Edits to a minibinder against a Stappiaceae helix-turn-helix regulator

The target is a helix-turn-helix transcriptional regulator from Stappiaceae, or possibly one domain of it.

Target sequence: MARPESEPETELGKRLRLLRKTVGGDDVRIFAEKIGIGKASLYNYEKGDREPTSRVLSAYSQVFGANLHWLLTGAGEMFADATAASALKAGYTIKPDVFRAVGRLVTDLNKAEGITLPPDALLDEQSSAYNALIERAENPSDTDELNSLLPWLETRLKRRLSSAKAAPGTGKRPA

Starting binder sequence: MTEEEIREFLKKNIDFFISEVKEQRKEFNPDIDDDEDFTDEDRLRVVLKFIFIFLNFLKKAAQ

In silico complex, binder last:
Amino acid sequence: MARPESEPETELGKRLRLLRKTVGGDDVRIFAEKIGIGKASLYNYEKGDREPTSRVLSAYSQVFGANLHWLLTGAGEMFADATAASALKAGYTIKPDVFRAVGRLVTDLNKAEGITLPPDALLDEQSSAYNALIERAENPSDTDELNSLLPWLETRLKRRLSSAKAAPGTGKRPA
Amino acid sequence: MTEEEIREFLKKNIDFFISEVKEQRKEFNPDIDDDEDFTDEDRLRVVLKFIFIFLNFLKKAAQ
Repeated sequence: MARPESEPETELGKRLRLLRKTVGGDDVRIFAEKIGIGKASLYNYEKGDREPTSRVLSAYSQVFGANLHWLLTGAGEMFADATAASALKAGYTIKPDVFRAVGRLVTDLNKAEGITLPPDALLDEQSSAYNALIERAENPSDTDELNSLLPWLETRLKRRLSSAKAAPGTGKRPA
Repeated sequence: MTEEEIREFLKKNIDFFISEVKEQRKEFNPDIDDDEDFTDEDRLRVVLKFIFIFLNFLKKAAQ
């Protein structure tokens, strides 16, 4: 069922494939669509039959956090921010219990306003709200701290919902 | 960590996150039909939200 992949013939192609296998595993369509290219182009870049443009390479950096110096030369770390290795060493992960609690909070607040969010809208709101916790926390890997910030998050989300009622149609919260 | 260890960690976390989102869709939208409502496009969207959060973690850790 999986399509056989041609062996990379260039060092850039090897590193492009290594990045893809690290971030998204075998789901080539997900990766290619986010870069803004077709699957055939992605395979050609990885094989070495075609060189990515600066725009395509920039998309690798902007979307997936790739270190362009590493992609082009092999020197340094795969991700642009060296703290990726440090975050992973500390066991940093999305905290599932906190993520679920944020989802319940978003759902409950919208339900109180008579709104049932479709699944994609819920995921968007939940992810943005979780990021707000990360930005607020002193240590975003500390589950107890993240949980302690949920009342703050609730107030923030209530204000956003009040603003959305005053300006219907945006559906988006201010930064 | 080696590059292989980083890759395995990310893959495990991505797979876990997808599983969590699928369970939450049922919990928060109880009339969802799993067979029809979680498509390849939905999977793509979920993976990209994982990356969105993960990159935000990296930016925070860099500060």

Every structure and binding outcome here is a computed prediction, with no measurement behind it.

Variant 1. R7D+A62N scores below the starting design, which remains the reference. Arg7, in the binder's first helix, lies against target Lys21 and Thr22, whereas the shorter aspartate finds no lasting partner. Binder position 62 only grazes the target as alanine and makes no steady contact as asparagine. Lost reach at position 7 may contribute, but the edits are not tested separately.

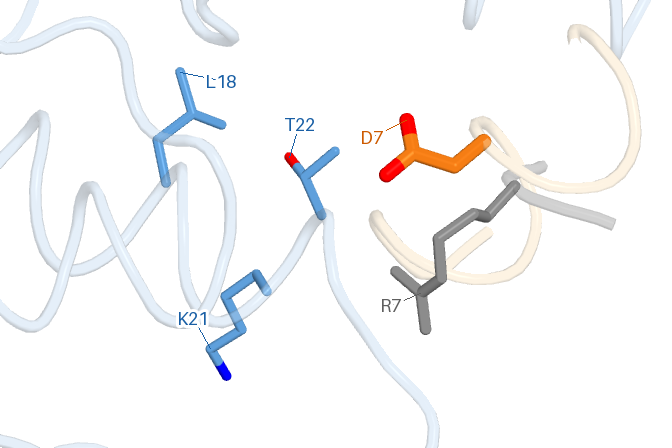
R7D beside target Leu18, Lys21 and Thr22, with the old side chain in gray, the new one in orange and target residues in blue. The close-ups each come from a single predicted structure, whose polar contacts are dashed; a bond that most other predictions lack is treated as absent in the text.

Variant 2. F50L+F57M is predicted to be harmful. In the binder's second helix, Phe57 nestles among target Tyr92, Ile94, Tyr130, Ile134 and Pro140. Methionine keeps Tyr92 and Ile134 and adds Thr93, but loses the rest as the binder shifts. Binder Leu50 retains target Ile94 and adds Phe99, so the missing ring at position 57 is the likelier cause.

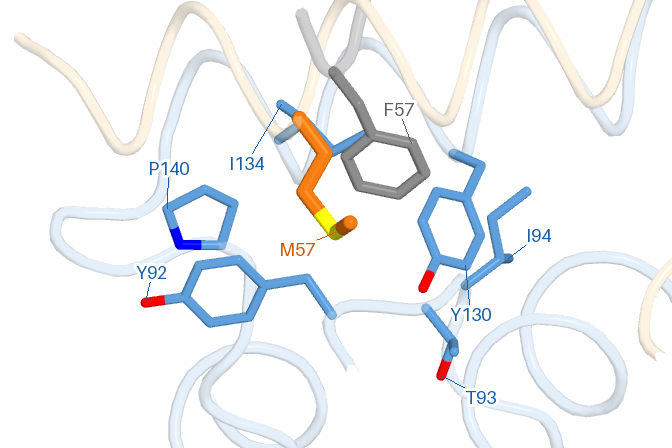
F57M among target Tyr92, Thr93, Ile94, Tyr130, Ile134 and Pro140.

Variant 3. L44F+I53N scores far below the reference. Before the edits, binder Leu44 meets target Ile30 and Glu33, and binder Ile53 rests on target Ile94, Ser127 and Tyr130. The variant cannot be placed reliably, so its contacts are unknown. A polar amide plausibly suits the largely hydrophobic surroundings of position 53 poorly, though added bulk at 44 could also matter.

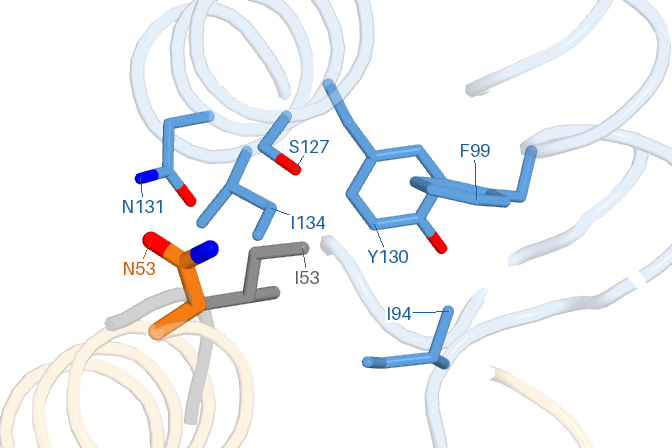
I53N laid onto the reference pose, near target Ile94, Ser127 and Tyr130.

Variant 4. I32V+L44A underperforms in silico. Binder position 32 lies in a loop and has no regular partner in either form. Shortening Leu44 removes its packing against target Ile30 and Glu33. The binder moves, and its Val47 and Leu48 also leave target Ile30 and Lys34, which suggests that the leucine helps seat this stretch of helix.

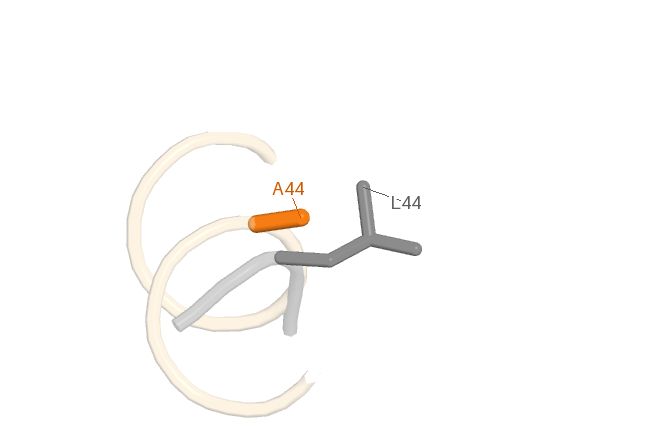
L44A with the old binder laid onto the new pose and no target residue near enough to draw.

Variant 5. N13D+F57E is predicted to destabilize the complex. In the first helix, Asp13 turns a glancing contact with target Thr93 into a hydrogen bond and also meets Tyr92. Binder Glu57, however, touches only target Thr93 and Ile134. Putting a carboxylate into the ring's nonpolar niche probably costs more than the new bond returns.

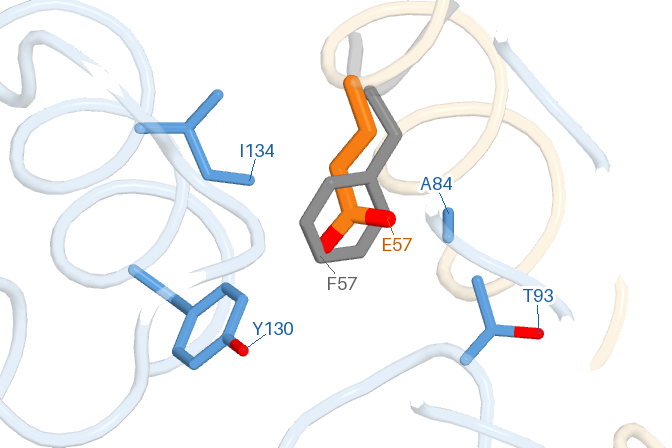
F57E near target Ala84, Thr93, Tyr130 and Ile134, with the old binder laid onto the new pose.

Variant 6. With R7V+N56L, the design scores below the reference. Binder Val7 trades target Lys21 and Thr22 for Leu18. In the second helix, Asn56 hydrogen-bonds to target Asn131 and Glu135; leucine lies against both, and against Ile134, but its side chain cannot form those bonds. Either edit may account for the decline.

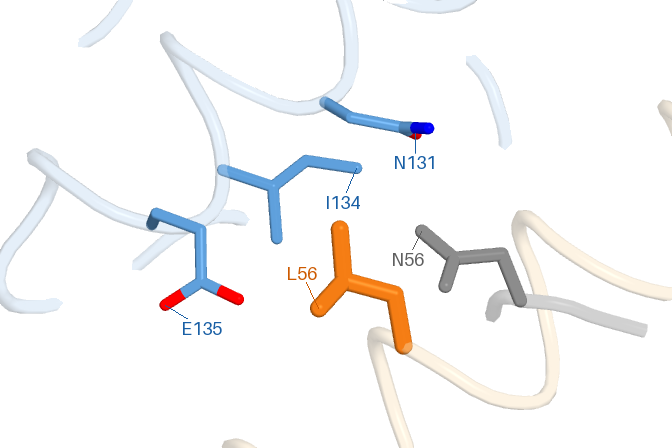
N56L beside target Asn131, Ile134 and Glu135.

Variant 7. F52R+L58V outperforms the starting design in silico and becomes the reference. Binder Phe52 leans on target Ser127, while its replacement only brushes Asn131. Position 58 moves from target Ala84 to Asp81 and Thr83, and binder Phe54 takes up Ala84. Binder Arg25 also gains a salt bridge to target Asp120. The smaller valine may let the second helix settle differently, and arginine may suit a lightly engaged position, but neither earns the credit alone.

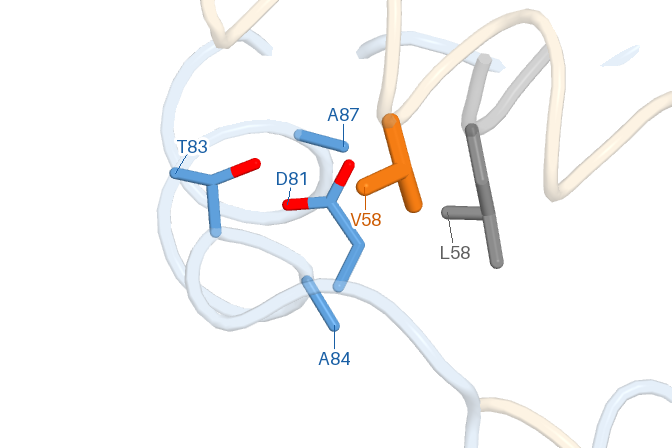
L58V with target Asp81, Thr83, Ala84 and Ala87.

Variant 8. E5A+E20Y is predicted to be advantageous, and both first-helix edits are carried forward. Binder Glu20 touches target Pro96 and pairs with Arg100. Tyrosine gives up that salt bridge but spreads across Phe99, Arg100, Leu123 and Gln126, hydrogen-bonding to the last. As the pose adjusts, binder Asn13 bonds to the backbone of target Ile94. Since binder Ala5 merely skims target Leu88, the tyrosine's broad ring and polar tip offer the more persuasive explanation.

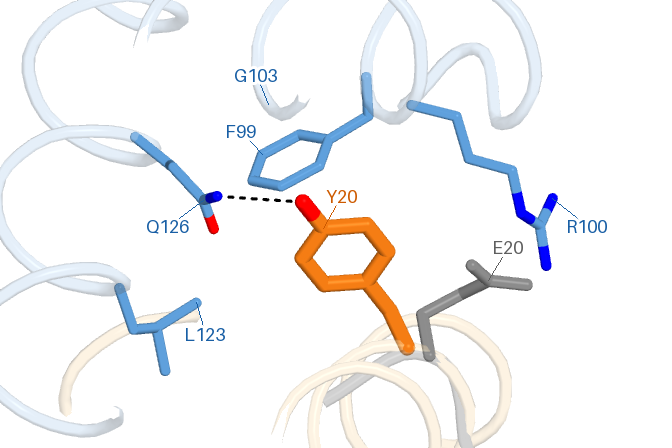
E20Y among target Phe99, Arg100, Leu123 and Gln126, with the old binder laid onto the new pose.

Variant 9. E4A+R25Y is predicted to be damaging relative to this new reference. Both positions are in the binder's first helix. Position 4 has no persistent target contact before or after, and position 25 rests on target Pro119 as either arginine or tyrosine. The contacts do not explain the result.

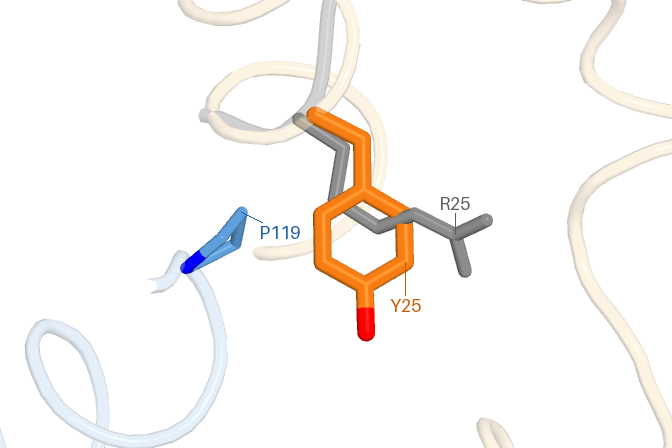
R25Y beside target Pro119, with the old binder laid onto the new pose.

Variant 10. I6E+N13G underperforms by a wide margin in silico. Binder Asn13 hydrogen-bonds to target Thr93 and the backbone of Ile94, and glycine loses both bonds while also being a poor helix former. At binder position 6, glutamate replaces a nonpolar residue near target Leu88 and brings its charge close to target Glu77. Lost bonds, a looser helix and repulsion could all contribute.

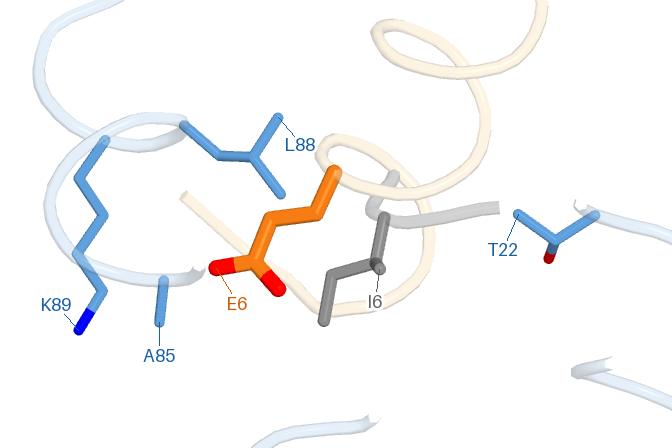
I6E with target Thr22, Ala85, Leu88 and Lys89.

Variant 11. R25Y+K49A is predicted to be tolerated, with no gain, so the reference stands. Binder Tyr25 again sits on target Pro119. In the second helix, Lys49 forms salt bridges with target Asp120 and Asp124, while alanine keeps only the contact with Leu123. Those charge pairs appear dispensable here, at least in the shifted pose that this variant adopts.

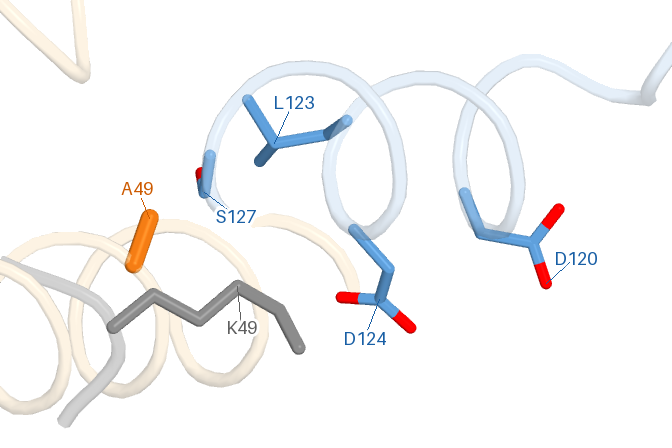
K49A facing target Asp120, Leu123, Asp124 and Ser127.

Variant 12. E23D+K60F scores about level with the reference and is not kept. Binder Asp23 preserves the salt bridge to target Arg100 despite being shorter. Near the binder's C-terminus, Lys60 lies along target Tyr92 and Pro140 and bonds to the backbone of Glu135 and Ala137; phenylalanine sustains none of this. The binder repositions, and fresh contacts, including its Phe9 with target Ala84 and Ala87, may compensate.

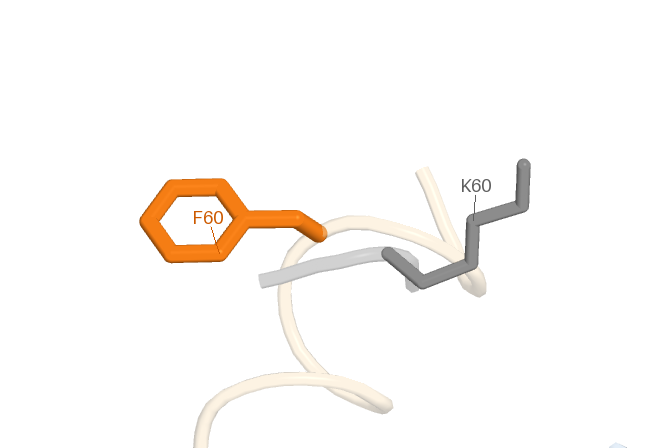
K60F with the old binder laid onto the new pose and no target residue within drawing range.

Variant 13. Q24R+N56A is predicted to be harmless but no better, leaving the reference unchanged. Binder Gln24 has only marginal contacts, and arginine there approaches the like charge of target Arg100. Binder Ala56 loses the hydrogen bonds to target Asn131 yet still fits against it and Ile134 in an altered pose. Lost hydrogen bonds alone therefore seem an insufficient explanation for variant 6.

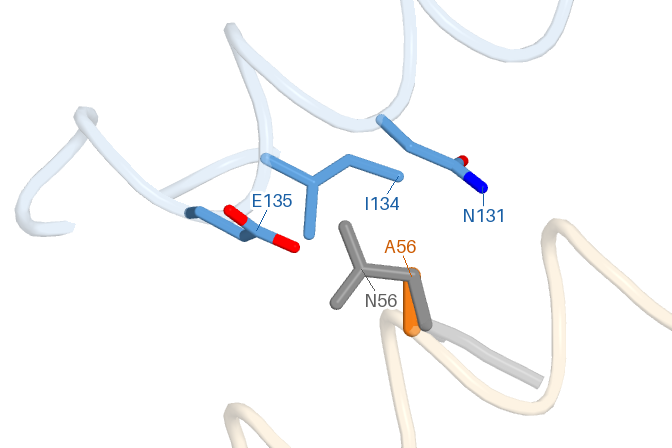
N56A beside target Asn131, Ile134 and Glu135.

Variant 14. A5F+K60W is predicted to be strongly destabilizing. Neither ring finds a stable partner, so binder Ala5's light touch on target Leu88 and Lys60's backbone bonds go unreplaced. The binder shifts, and its Asn56 loses a hydrogen bond to target Asn131 and contact with Ile134. Because variant 12 tolerates losing Lys60, the bulk of tryptophan or the edit at position 5 is more suspect.

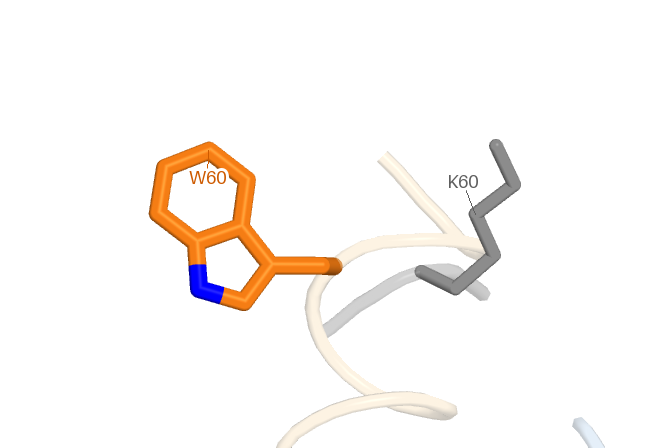
K60W with the old binder laid onto the new pose and no target residue close enough to show.

Variant 15. L10F+F17M is predicted to be helpful and supplies the new reference. In the first helix, position 10 goes from grazing target Phe79 to having no steady contact. Binder Met17 keeps target Phe99 and exchanges Leu123 for Ile94, which binder Asn13 now also presses against. Flexible methionine may fit this hydrophobic patch better than a rigid ring, although an indirect effect of Phe10 cannot be excluded.

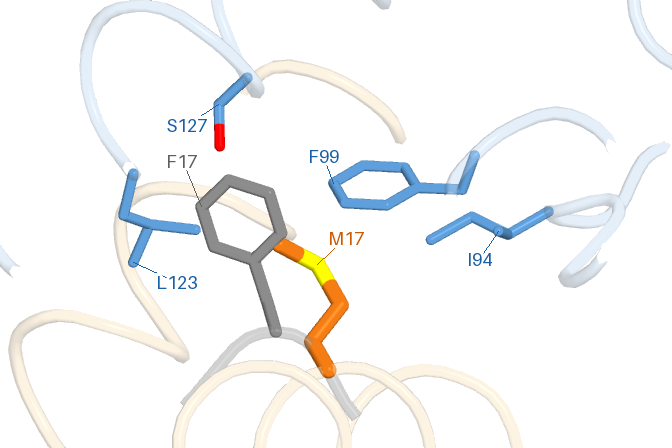
F17M among target Ile94, Phe99, Leu123 and Ser127.

Variant 16. R25Y+N56Q scores far below the updated reference. Binder Arg25's salt bridge to target Asp120 gives way to a tyrosine hydrogen bond and contact with Pro119. Binder Gln56, a methylene longer than asparagine, touches target Asn131 and Ile134 without the former hydrogen bond. The pose changes, drawing binder Met1 and Phe9 off target Leu88. That wider disturbance may matter more than either local loss.

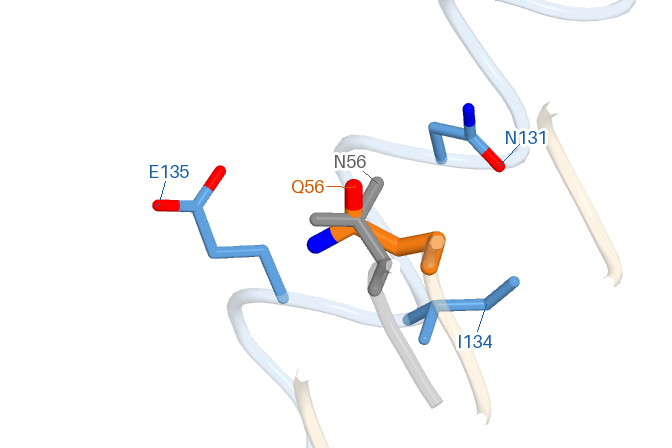
N56Q beside target Asn131, Ile134 and Glu135.

Variant 17. E4A+K12Q is predicted to be very harmful. Neither original first-helix residue holds the target, nor does Ala4, and Gln12 only just reaches target Leu88. Nevertheless, the binder moves, its Met1 leaving target Leu88 and Lys89 and its Phe9 leaving Thr93. Contacts at the edited positions do not explain this; the charges may support the binder's own structure.

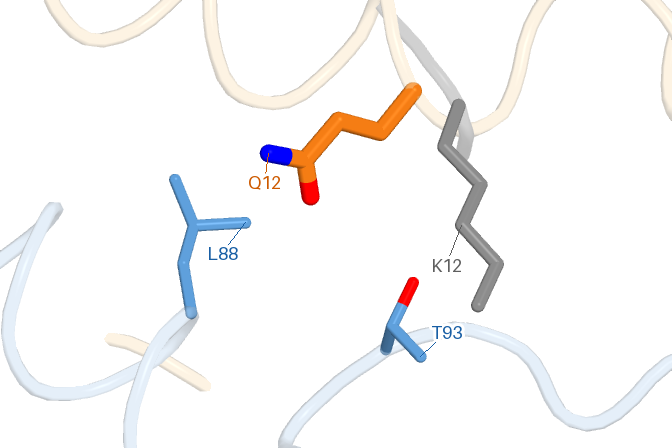
K12Q near target Leu88 and Thr93.

The best design overall is variant 15, which carries E5A+L10F+F17M+E20Y+F52R+L58V. It scores far above the starting design, and its interface is predicted with confidence.

Final binder sequence: MTEEAIREFFKKNIDFMISYVKEQRKEFNPDIDDDEDFTDEDRLRVVLKFIRIFLNFVKKAAQ

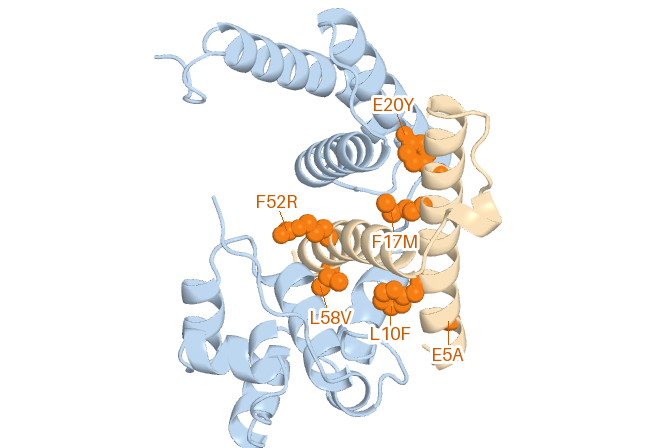
The whole final complex, with the target in pale blue, the binder in pale orange and side chains that differ from the start as orange spheres.

The predictions favor a binder that covers the target's hydrophobic surface around Ile94, Phe99, Tyr130 and Ile134 with both helices. The first offers Phe16, a flexible nonpolar Met17 and an aromatic Tyr20 that bonds to target Gln126. The second offers Phe50, aliphatic Ile53 and aromatic Phe57. Nearby, binder Met1, Ile6 and Phe9 cover target Leu88, and a compact Val58 is favored together with Arg52. Since all edits come in pairs, these individual preferences remain inferences.

Among the binder's polar residues, the models favor keeping Asn13 for its bonds to target Thr93 and Ile94, and Arg25 opposite target Asp120. An acidic side chain at 23 complements target Arg100. Position 56 appears to prefer a small residue, asparagine or alanine, over leucine or glutamine. Binder Lys49 and Lys60 make appealing contacts, yet each can be replaced in one pairing without predicted cost.

The predictions argue against polar or charged replacements at binder positions 6, 53 and 57, removal of the ring at 57, glycine at 13, and large rings at 5 and 60 together. They also counsel caution with binder Glu4, Arg7, Lys12 and Leu44: none appears in the final interface, yet every variant that edits one scores below its reference.